# Editing a nanobody against a periplasmic fimbrial chaperone

The target was a periplasmic fimbrial chaperone protein from Enterobacterales, possibly a single domain of it.

Target sequence: MKGTPEDVAGNLRWVETGNKLKVENPTPFYMNLASVTVGGKPITGLEYIPPFADKTLNMPGGTRGDIEWSIITDFGGESHPFHYVLK

Starting nanobody, numbered sequentially rather than by an antibody scheme: QVQLQESGGGLVQAGGSLRLSCAASGSIASFDNMDWDRQAPGKQRELVATILKDGSINYADSVKGRFTISRDNAKNTVYLQMNSLKPEDTAVYYCNARKIDSSGYVEDYWGQGTQVTVSS

Folding the sequences together gives this model.
Amino acid sequence: MKGTPEDVAGNLRWVETGNKLKVENPTPFYMNLASVTVGGKPITGLEYIPPFADKTLNMPGGTRGDIEWSIITDFGGESHPFHYVLK
Amino acid sequence: QVQLQESGGGLVQAGGSLRLSCAASGSIASFDNMDWDRQAPGKQRELVATILKDGSINYADSVKGRFTISRDNAKNTVYLQMNSLKPEDTAVYYCNARKIDSSGYVEDYWGQGTQVTVSS
């Protein structure tokens, strides 16, 4: 299905600050997170992010690294993963 | 590879207007998202306005009705029209563009920023 949250989920923006992980949603869709890892470590307590809103998730102390995420699709399944590679 | 350059910032009195430009060194048609962010002294960078590849537009509540984002793909330029400026709009304004490849890998491009100062 085109024109869905999955088509634009790669636009989610991530900010690591201390033991917190902020996700910003610049899209017109609600984004329901299916999985998130930071440096390969899973983040729990996932939420949906309303259009043009942000949410803050807790992550284990000392966790750093590339971010991988997926969302719940319109069909109830998990999207392909998206990757933000730290420089 | 692609470089972004902001311009149009400056000093303006409250109630005034400015138009920011973000010129890209290459085609903007391939980007999935283009944003304007701002950062005031001592504050975290915040998302101000966004325009997606399909033309969808969103604004932060603090600027709705006063700011307008637009783009010109032929000129590879994104604009931010800022009206009814307030002292709290004082910040460095940054242009951002994002590309997402077919494997889901994200690449962000940022400009160096342009200063906007609104005096009372």
């Amino acid at each position: 299905m085109k024109g869905t949250p999955e088509d634009v989920a790669g636009n989610l923006r991530w900010v690591e600050t201390g033991n917190k992980l902020k996700v910003e949603n610049p899209t017109p869709f609600y984004m329901n997170l299916a999985s998130v890892t930071v440096g390969g470590k899973p983040i729990t307590g996932l939420e949906y992010i309303p259009p043009f809103a942000d949410k803050t998730l807790n992550m284990p102390g000392g966790t750093r690294g590339d971010i991988e995420w997926s969302i719940i699709t319109d069909f109830g399944g998990e999207s392909h993963p998206f990757h933000y590679v730290l420089k | 590879q692609v470089q972004l350059q902001e311009s149009g910032g400056g000093l303006v009195q409250a109630g005034g207007s400015l138009r920011l430009s973000c010129a890209a060194s290459g085609s903007i048609a391939s980007f999935d998202n283009m944003d304007w962010d701002r950062q005031a002294p001592g504050k975290q960078r915040e998302l101000v306005a966004t325009i997606l590849k399909d033309g969808s537009i969103n604004y932060a509540d603090s600027v709705k009705g006063r700011f307008t984002i637009s783009r010109d793909n032929a000129k590879n330029t994104v604009y931010l029209q800022m009206n009814s400026l307030k002292p709290e709009d004082t910040a460095v304004y940054y242009c951002n563009a994002r590309k997402i490849d077919s494997s889901g890998y994200v690449e962000d491009y940022w400009g160096q920023g342009t200063q906007v100062t609104v005096s009372s």

All structures and outcomes below were computed with a structural model, so they are plausible but untested predictions.

## Around target R13 and H83

Round 1 made the edit D35->S in CDR1, and the variant was predicted to bind better than the starting nanobody. D35 had formed a salt bridge with target R13, whereas the small, neutral serine made a hydrogen bond to it. Binder D37 offered R13 another acidic partner, which may have made D35 dispensable, but the contacts did not explain the gain. The variant became the working design.

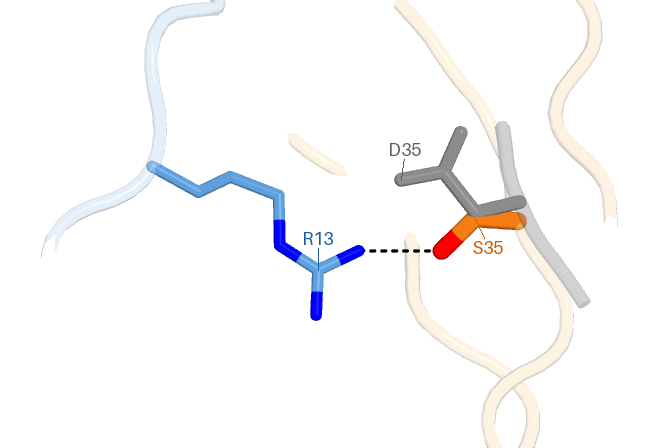
D35->S beside target R13, with the old side chain gray, the new one orange and target residues blue, as in all close-ups. Here and below, any dashes link polar atoms that lie close in one sampled model; some don't hold up in repeat predictions, and the text doesn't count them.

Round 2 combined N33->R in CDR1 with T50->L in CDR2 and gave a far poorer predicted binder. N33 had rested against target N11, and T50 against target P26. The model could not place the variant reliably. Both new side chains were larger, so crowding was possible, but neither edit could be singled out.

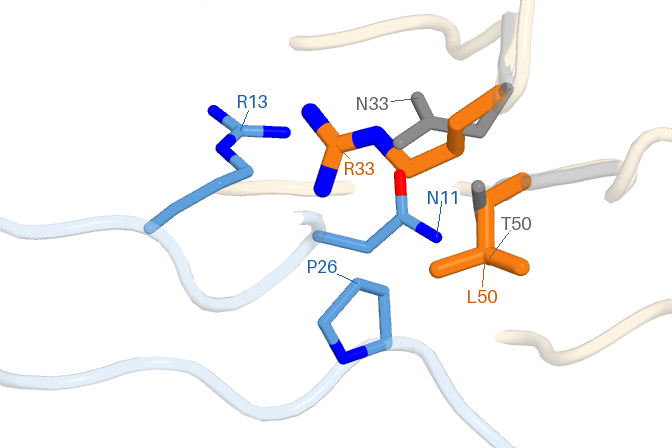
N33->R and T50->L laid onto the earlier pose, near target N11, R13 and P26.

In round 3, the CDR3 edits G104->L, Y105->R and D108->Y were far inferior by the score. G104 had shared a backbone hydrogen bond with target H83, Y105 had lain against target H83 and V85, and D108 had grazed target Y84. No dependable pose emerged. Replacing a flexible glycine and its aromatic neighbor may have disturbed the pairing with the target strand.

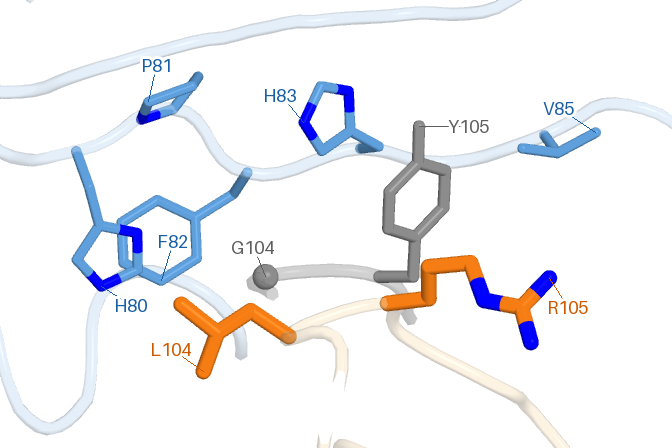
G104->L and Y105->R laid onto the earlier pose, near target F82, H83 and V85.

## CDR2

Round 4 tried Y59->F, which left predicted binding about the same. The edit removed only a hydroxyl group, and neither ring kept a consistent contact with the target. The working design retained Y59.

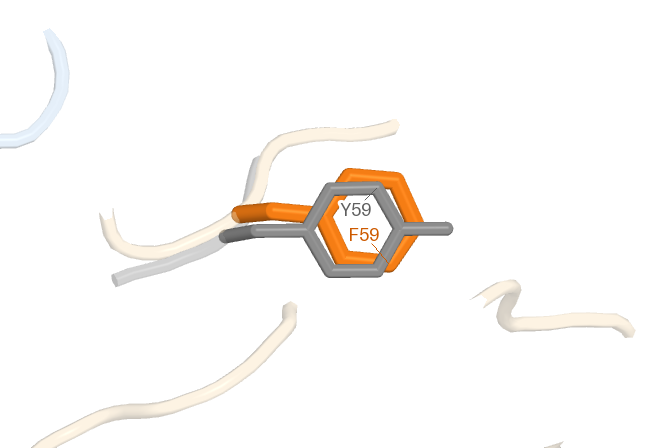
Y59->F, with no target residue close enough to be drawn.

With L52->H in round 5, the nanobody was predicted to bind far worse. L52 had sat against target T27. The variant adopted a different pose, in which H52 made a hydrogen bond to the backbone of target K87. The original site probably suited an aliphatic side chain better than a polar ring, and the new bond was no substitute. L52 stayed.

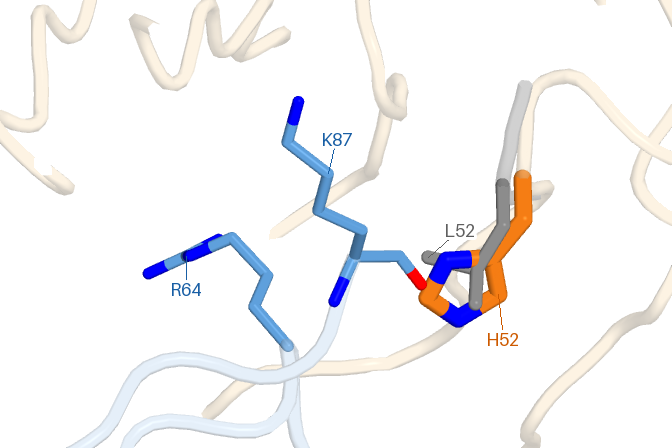
L52->H near target R64 and K87, with the old binder laid onto the new pose.

## The loops facing target N11

Round 6 introduced N33->D, R98->E and Y105->A, producing a far poorer predicted binder. Besides the contacts of N33 and Y105, the edits put at stake the hydrogen bonds from R98 in CDR3 to the backbone of target G10 and L12. Arginine can donate such bonds to carbonyl oxygens, while a charged glutamate cannot. The variant's position was uncertain, however, and any of the edits could have contributed.

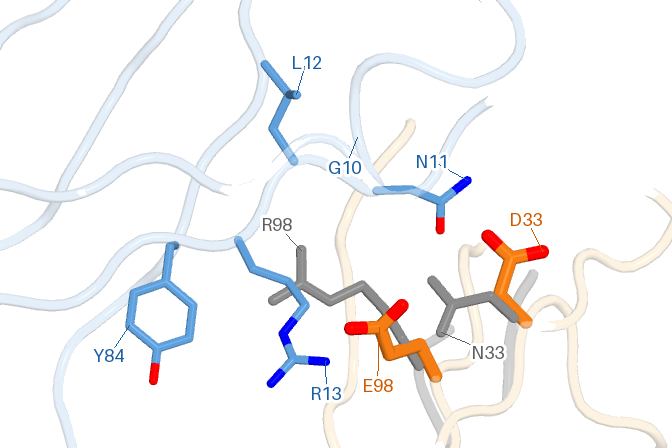
R98->E and N33->D laid onto the earlier pose, near target G10, N11, L12 and R13.

The pair in round 7, D32->E and D108->R, was far inferior by the score. The two aspartates had made only light contact, with target N11 and Y84 respectively, yet the model found no reliable placement for the variant. An arginine at 108 might have been repelled by target R13, although the sparse contacts left the cause open.

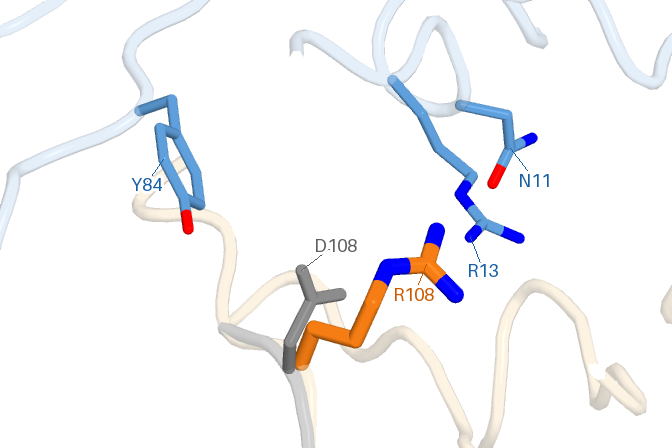
D108->R laid onto the earlier pose, near target N11, R13 and Y84.

Round 8 tested N33->W alone, and the variant was predicted to bind far worse. Where asparagine had met target N11, tryptophan reached N11, R13 and P26, and binder N96 gained a hydrogen bond to R13. More contact therefore did not mean a better design. The large ring may have been difficult to accommodate, and S35 remained the only edit carried forward.

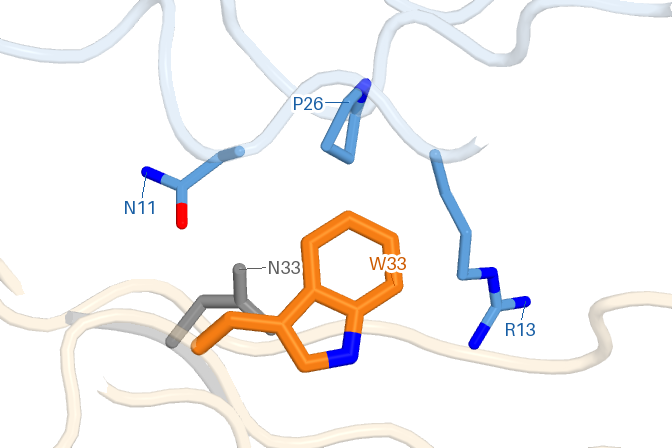
N33->W among target N11, R13 and P26.

## The target F52 patch and R13

Round 9 paired I57->T with N58->M in CDR2 and yielded a better predicted binder. I57 had brushed target F52, and T57 made no lasting contact. N58 had lain against F52 only, whereas M58 spread across target T27, P28, P51 and F52. A flexible, nonpolar methionine suits a surface of proline and phenylalanine rings, making it the likelier source of the gain, though it was not tested alone. Both edits entered the working design.

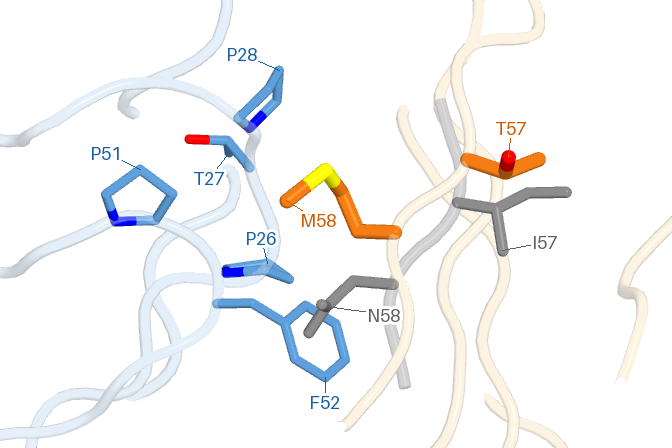
N58->M and I57->T beside target T27, P28, P51 and F52.

Round 10 reversed the first edit with S35->D, and the result was inferior by the score. S35 by now only skimmed target R13. Aspartate restored the salt bridge, but binder N33 lost a hydrogen bond that it had been making to target N11. This suggested that positions 33 and 35 influenced each other. Serine was retained.

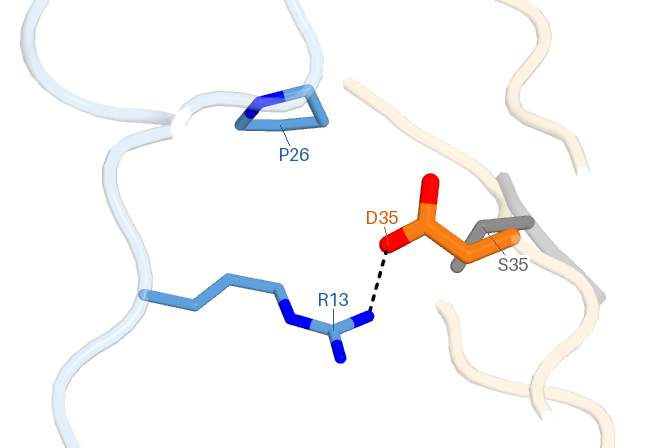
S35->D near target R13 and P26.

Y59->F returned in round 11 and was again about equal by the score. Either ring now made glancing contact with target F52, so the hydroxyl appeared to matter little. The working design was unchanged.

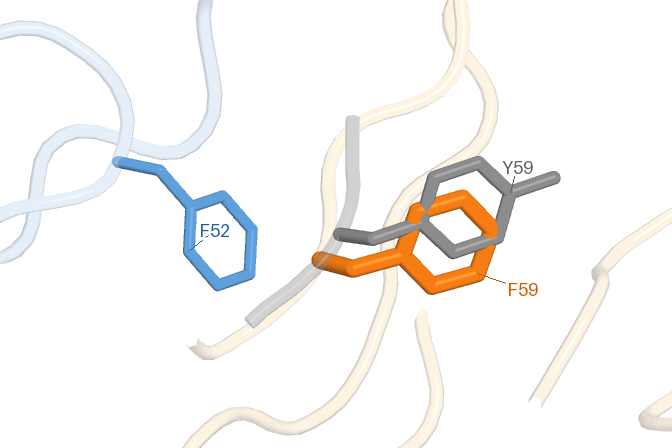
Y59->F beside target F52.

## CDR3 and its neighbors along target G10 to R13

In round 12, S56->D, R98->Q and Y105->G together were predicted to bind far worse. D56 came lightly against target M1 and K2, where serine had had no regular partner. Q98 traded the arginine's bonds to target G10 and L12 for one to the N11 backbone, and lay against N11 and R13. G105 kept only a trace of the tyrosine's contact with target H83 and V85. Despite gains elsewhere, binder T50 lost target P26, and L52 and M58 lost T27, suggesting that the CDR2 side had loosened.

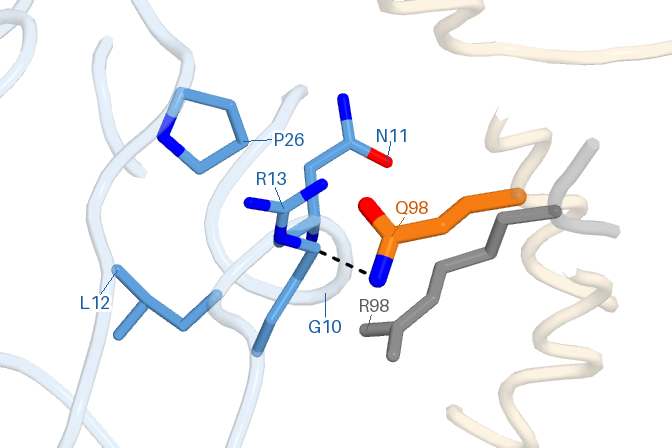
R98->Q near target G10, N11, L12 and R13.

Round 13, with N96->L and R98->D, also gave a far poorer predicted binder. L96 lay more fully against target R13 than asparagine had, but the short D98 merely grazed target G10 and N11. The backbone bonds of R98 disappeared, as did the bond from binder N33 to N11. New contacts from binder V106 and D108 apparently did not compensate.

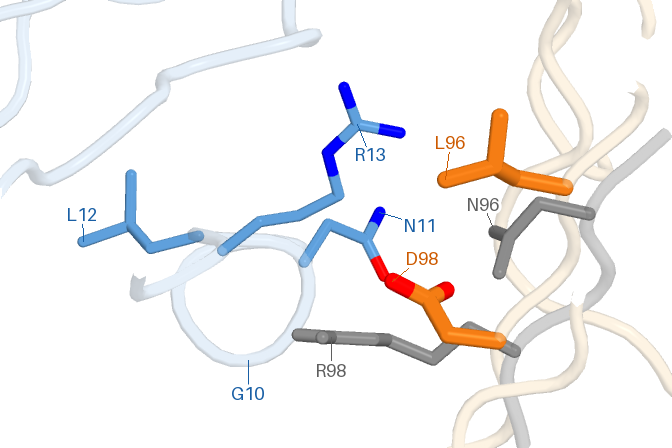
R98->D and N96->L near target G10, N11, L12 and R13.

The edits of round 14, Y59->W and I100->P, were far inferior by the score. W59 touched target F52 as lightly as tyrosine had. I100 had covered target G10 and N11, whereas P100 held no stable contact, and binder R98 lost its bond to G10. Binder D108 gained a hold on target Y84. Proline, which is shorter and constrains the backbone, was the more probable cause of the decline.

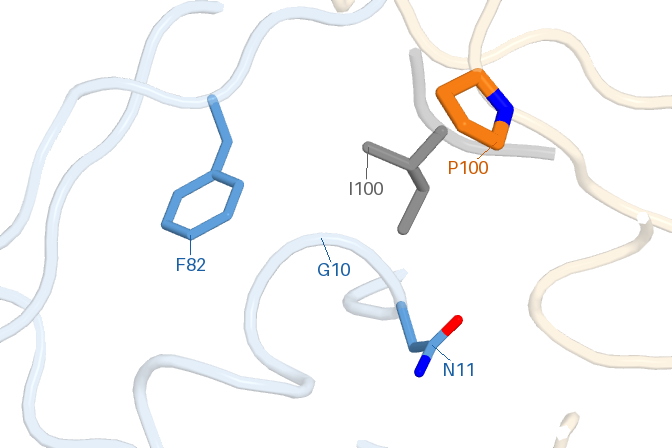
I100->P near target G10, N11 and F82.

Round 15 combined D32->E, R98->E and D108->Q and was predicted to bind worse. Position 32 still just reached target N11, and Q108 added a faint contact with target R13 to that with Y84. E98 lay against R13, without a salt bridge or the former backbone bonds. Binder I100 lost target N11, and V106 gained target W69 but lost H83. Placing an acid near R13 was evidently not enough.

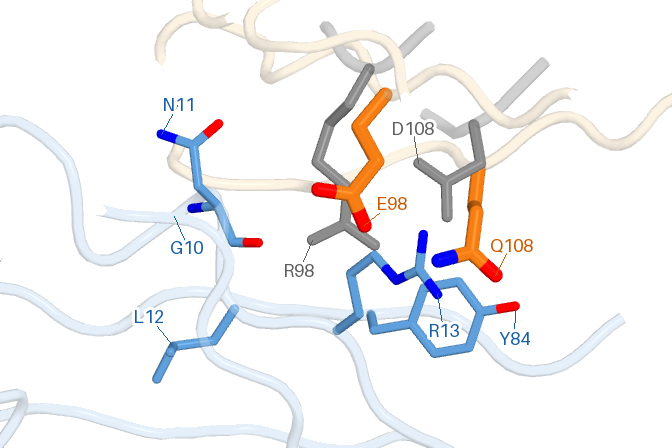
R98->E and D108->Q near target G10, N11, L12, R13 and Y84.

A far poorer predicted binder came from N33->D, L52->I and D54->R in round 16. D33 stayed against target N11 but lacked the asparagine's hydrogen bond. L52 had fitted against target T27 and P28, while I52 only brushed V8, N11 and P28, and binder M58 also lost T27. Position 54 remained peripheral, moving from target M1 and K2 to M1 and D7. Isoleucine branches closer to the backbone than leucine, so shape may have mattered at 52 as well as hydrophobicity.

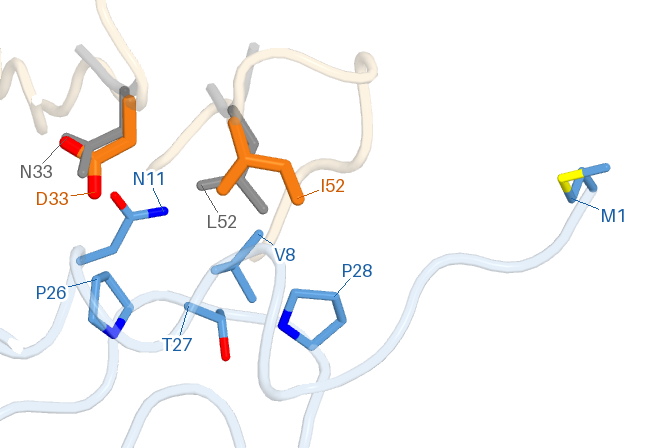
L52->I and N33->D near target V8, N11, T27 and P28.

Round 17 made T50->L and R98->F, and the variant was predicted to bind far worse. L50 kept the threonine's contact with target P26. F98 lay against target R13, but its ring could not replace the arginine's hydrogen bonds. Binder N33, L47 and L52 lost their close fit with target N11, P26 and T27 respectively, even as D108 gained bonds to target Y84 and K87. The working design was still that of round 9.

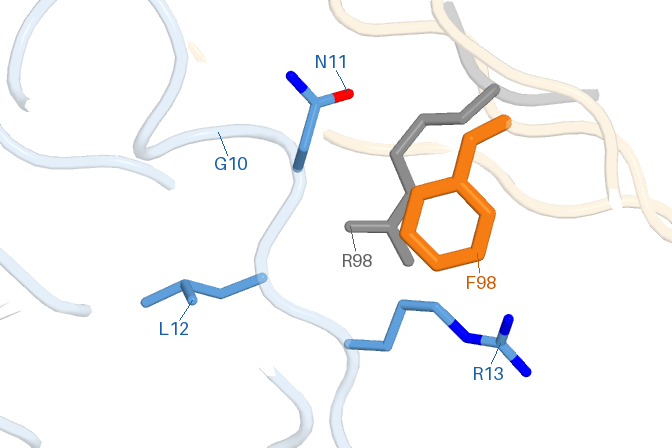
R98->F near target G10, N11, L12 and R13.

## The surroundings of target R13 and Y84

Round 18 brought together N33->A, S35->D and Y59->F, and the combination was superior by the score. A33 gave up the hydrogen bond to target N11 and kept only slight contact. D35 regained its salt bridge with target R13, and F59 still grazed target F52. Binder A60 settled against F52, while R98 moved its bonds from target G10 and L12 to the backbone and side chain of N11.

On their own, S35->D had been inferior and Y59->F neutral. The small alanine may therefore have let R98 engage N11 in a way compatible with the salt bridge, although N33->A was never tested separately. All three edits were carried forward.

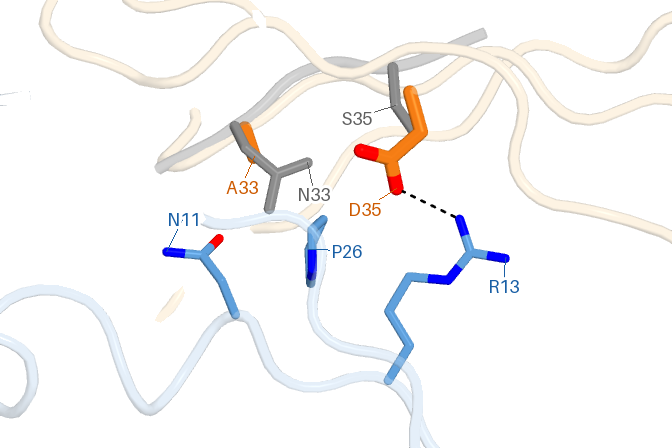
N33->A and S35->D near target N11, R13 and P26.

In round 19, D108->F gave a poorer predicted binder. In the working design, D108 now lay against target Y84 and formed a hydrogen bond with it. F108 contacted target R13 and Y84 but could not make that bond. Binder R98 also lost its bond to the N11 backbone and V106 its contact with Y84, suggesting that the ring had displaced its neighbors. D108 was kept.

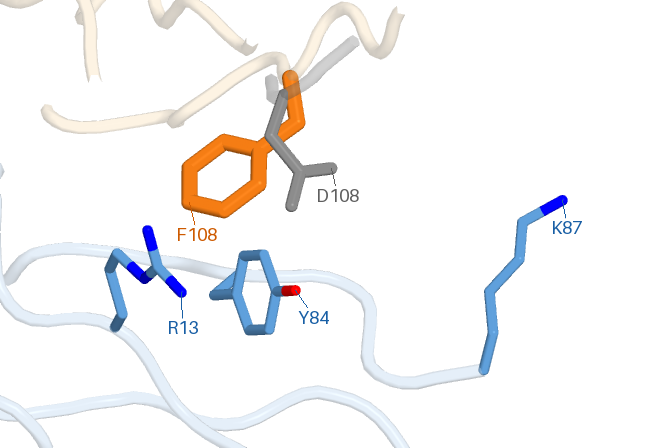
D108->F near target R13, Y84 and K87.

## What the predictions favor

The best design overall came from round 18. It carried N33->A, I57->T, N58->M and Y59->F, with position 35 back to aspartate. It was predicted to bind far better than the starting nanobody, and its interface was modelled with confidence.

Final sequence: QVQLQESGGGLVQAGGSLRLSCAASGSIASFDAMDWDRQAPGKQRELVATILKDGSTMFADSVKGRFTISRDNAKNTVYLQMNSLKPEDTAVYYCNARKIDSSGYVEDYWGQGTQVTVSS

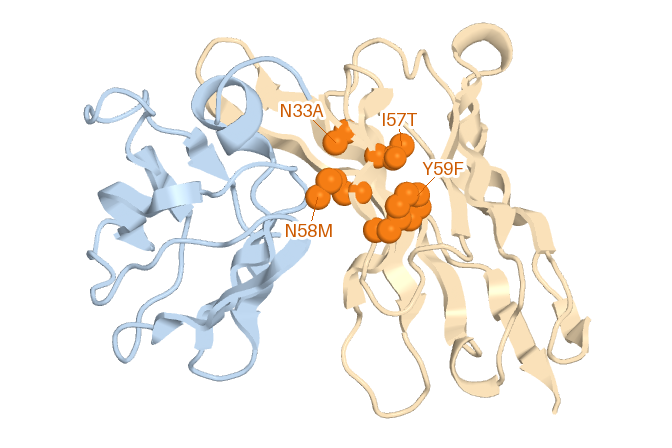
The final complex, with the target pale blue, the binder pale orange and side chains that differ from the start as orange spheres.

The predictions favored largely nonpolar cover for target P26, T27, P28, P51 and F52, supplied by binder L47, T50, L52, M58 and A60. Leucine suited position 52, and methionine appeared to suit 58. Position 59 accepted either tyrosine or phenylalanine.

Around target N11 and R13, they favored arginine at binder position 98 as a hydrogen bond donor, even though it and binder R45 lay near the like charge of R13. Every variant lacking R98 was inferior, although each carried other edits too. Binder D35 and D37 formed salt bridges with R13, but the preference at 35 depended on context: serine fared better alongside N33, while aspartate served in the design with A33.

Along the target strand from F82 to Y84, the favored arrangement paired the backbones of binder G104 and V106 with H83. Y105 lay against H83, the aliphatic I100 and V106 covered target G10 and nearby aromatic rings, and D108 provided a hydrogen bond acceptor for Y84.

The predictions argued against tryptophan at binder position 33, histidine at 52 and phenylalanine at 108. With less certainty, because the edits came in groups, they also discouraged charged residues at 33, leucine at 50, isoleucine at 52, proline at 100 and loss of the ring at 105.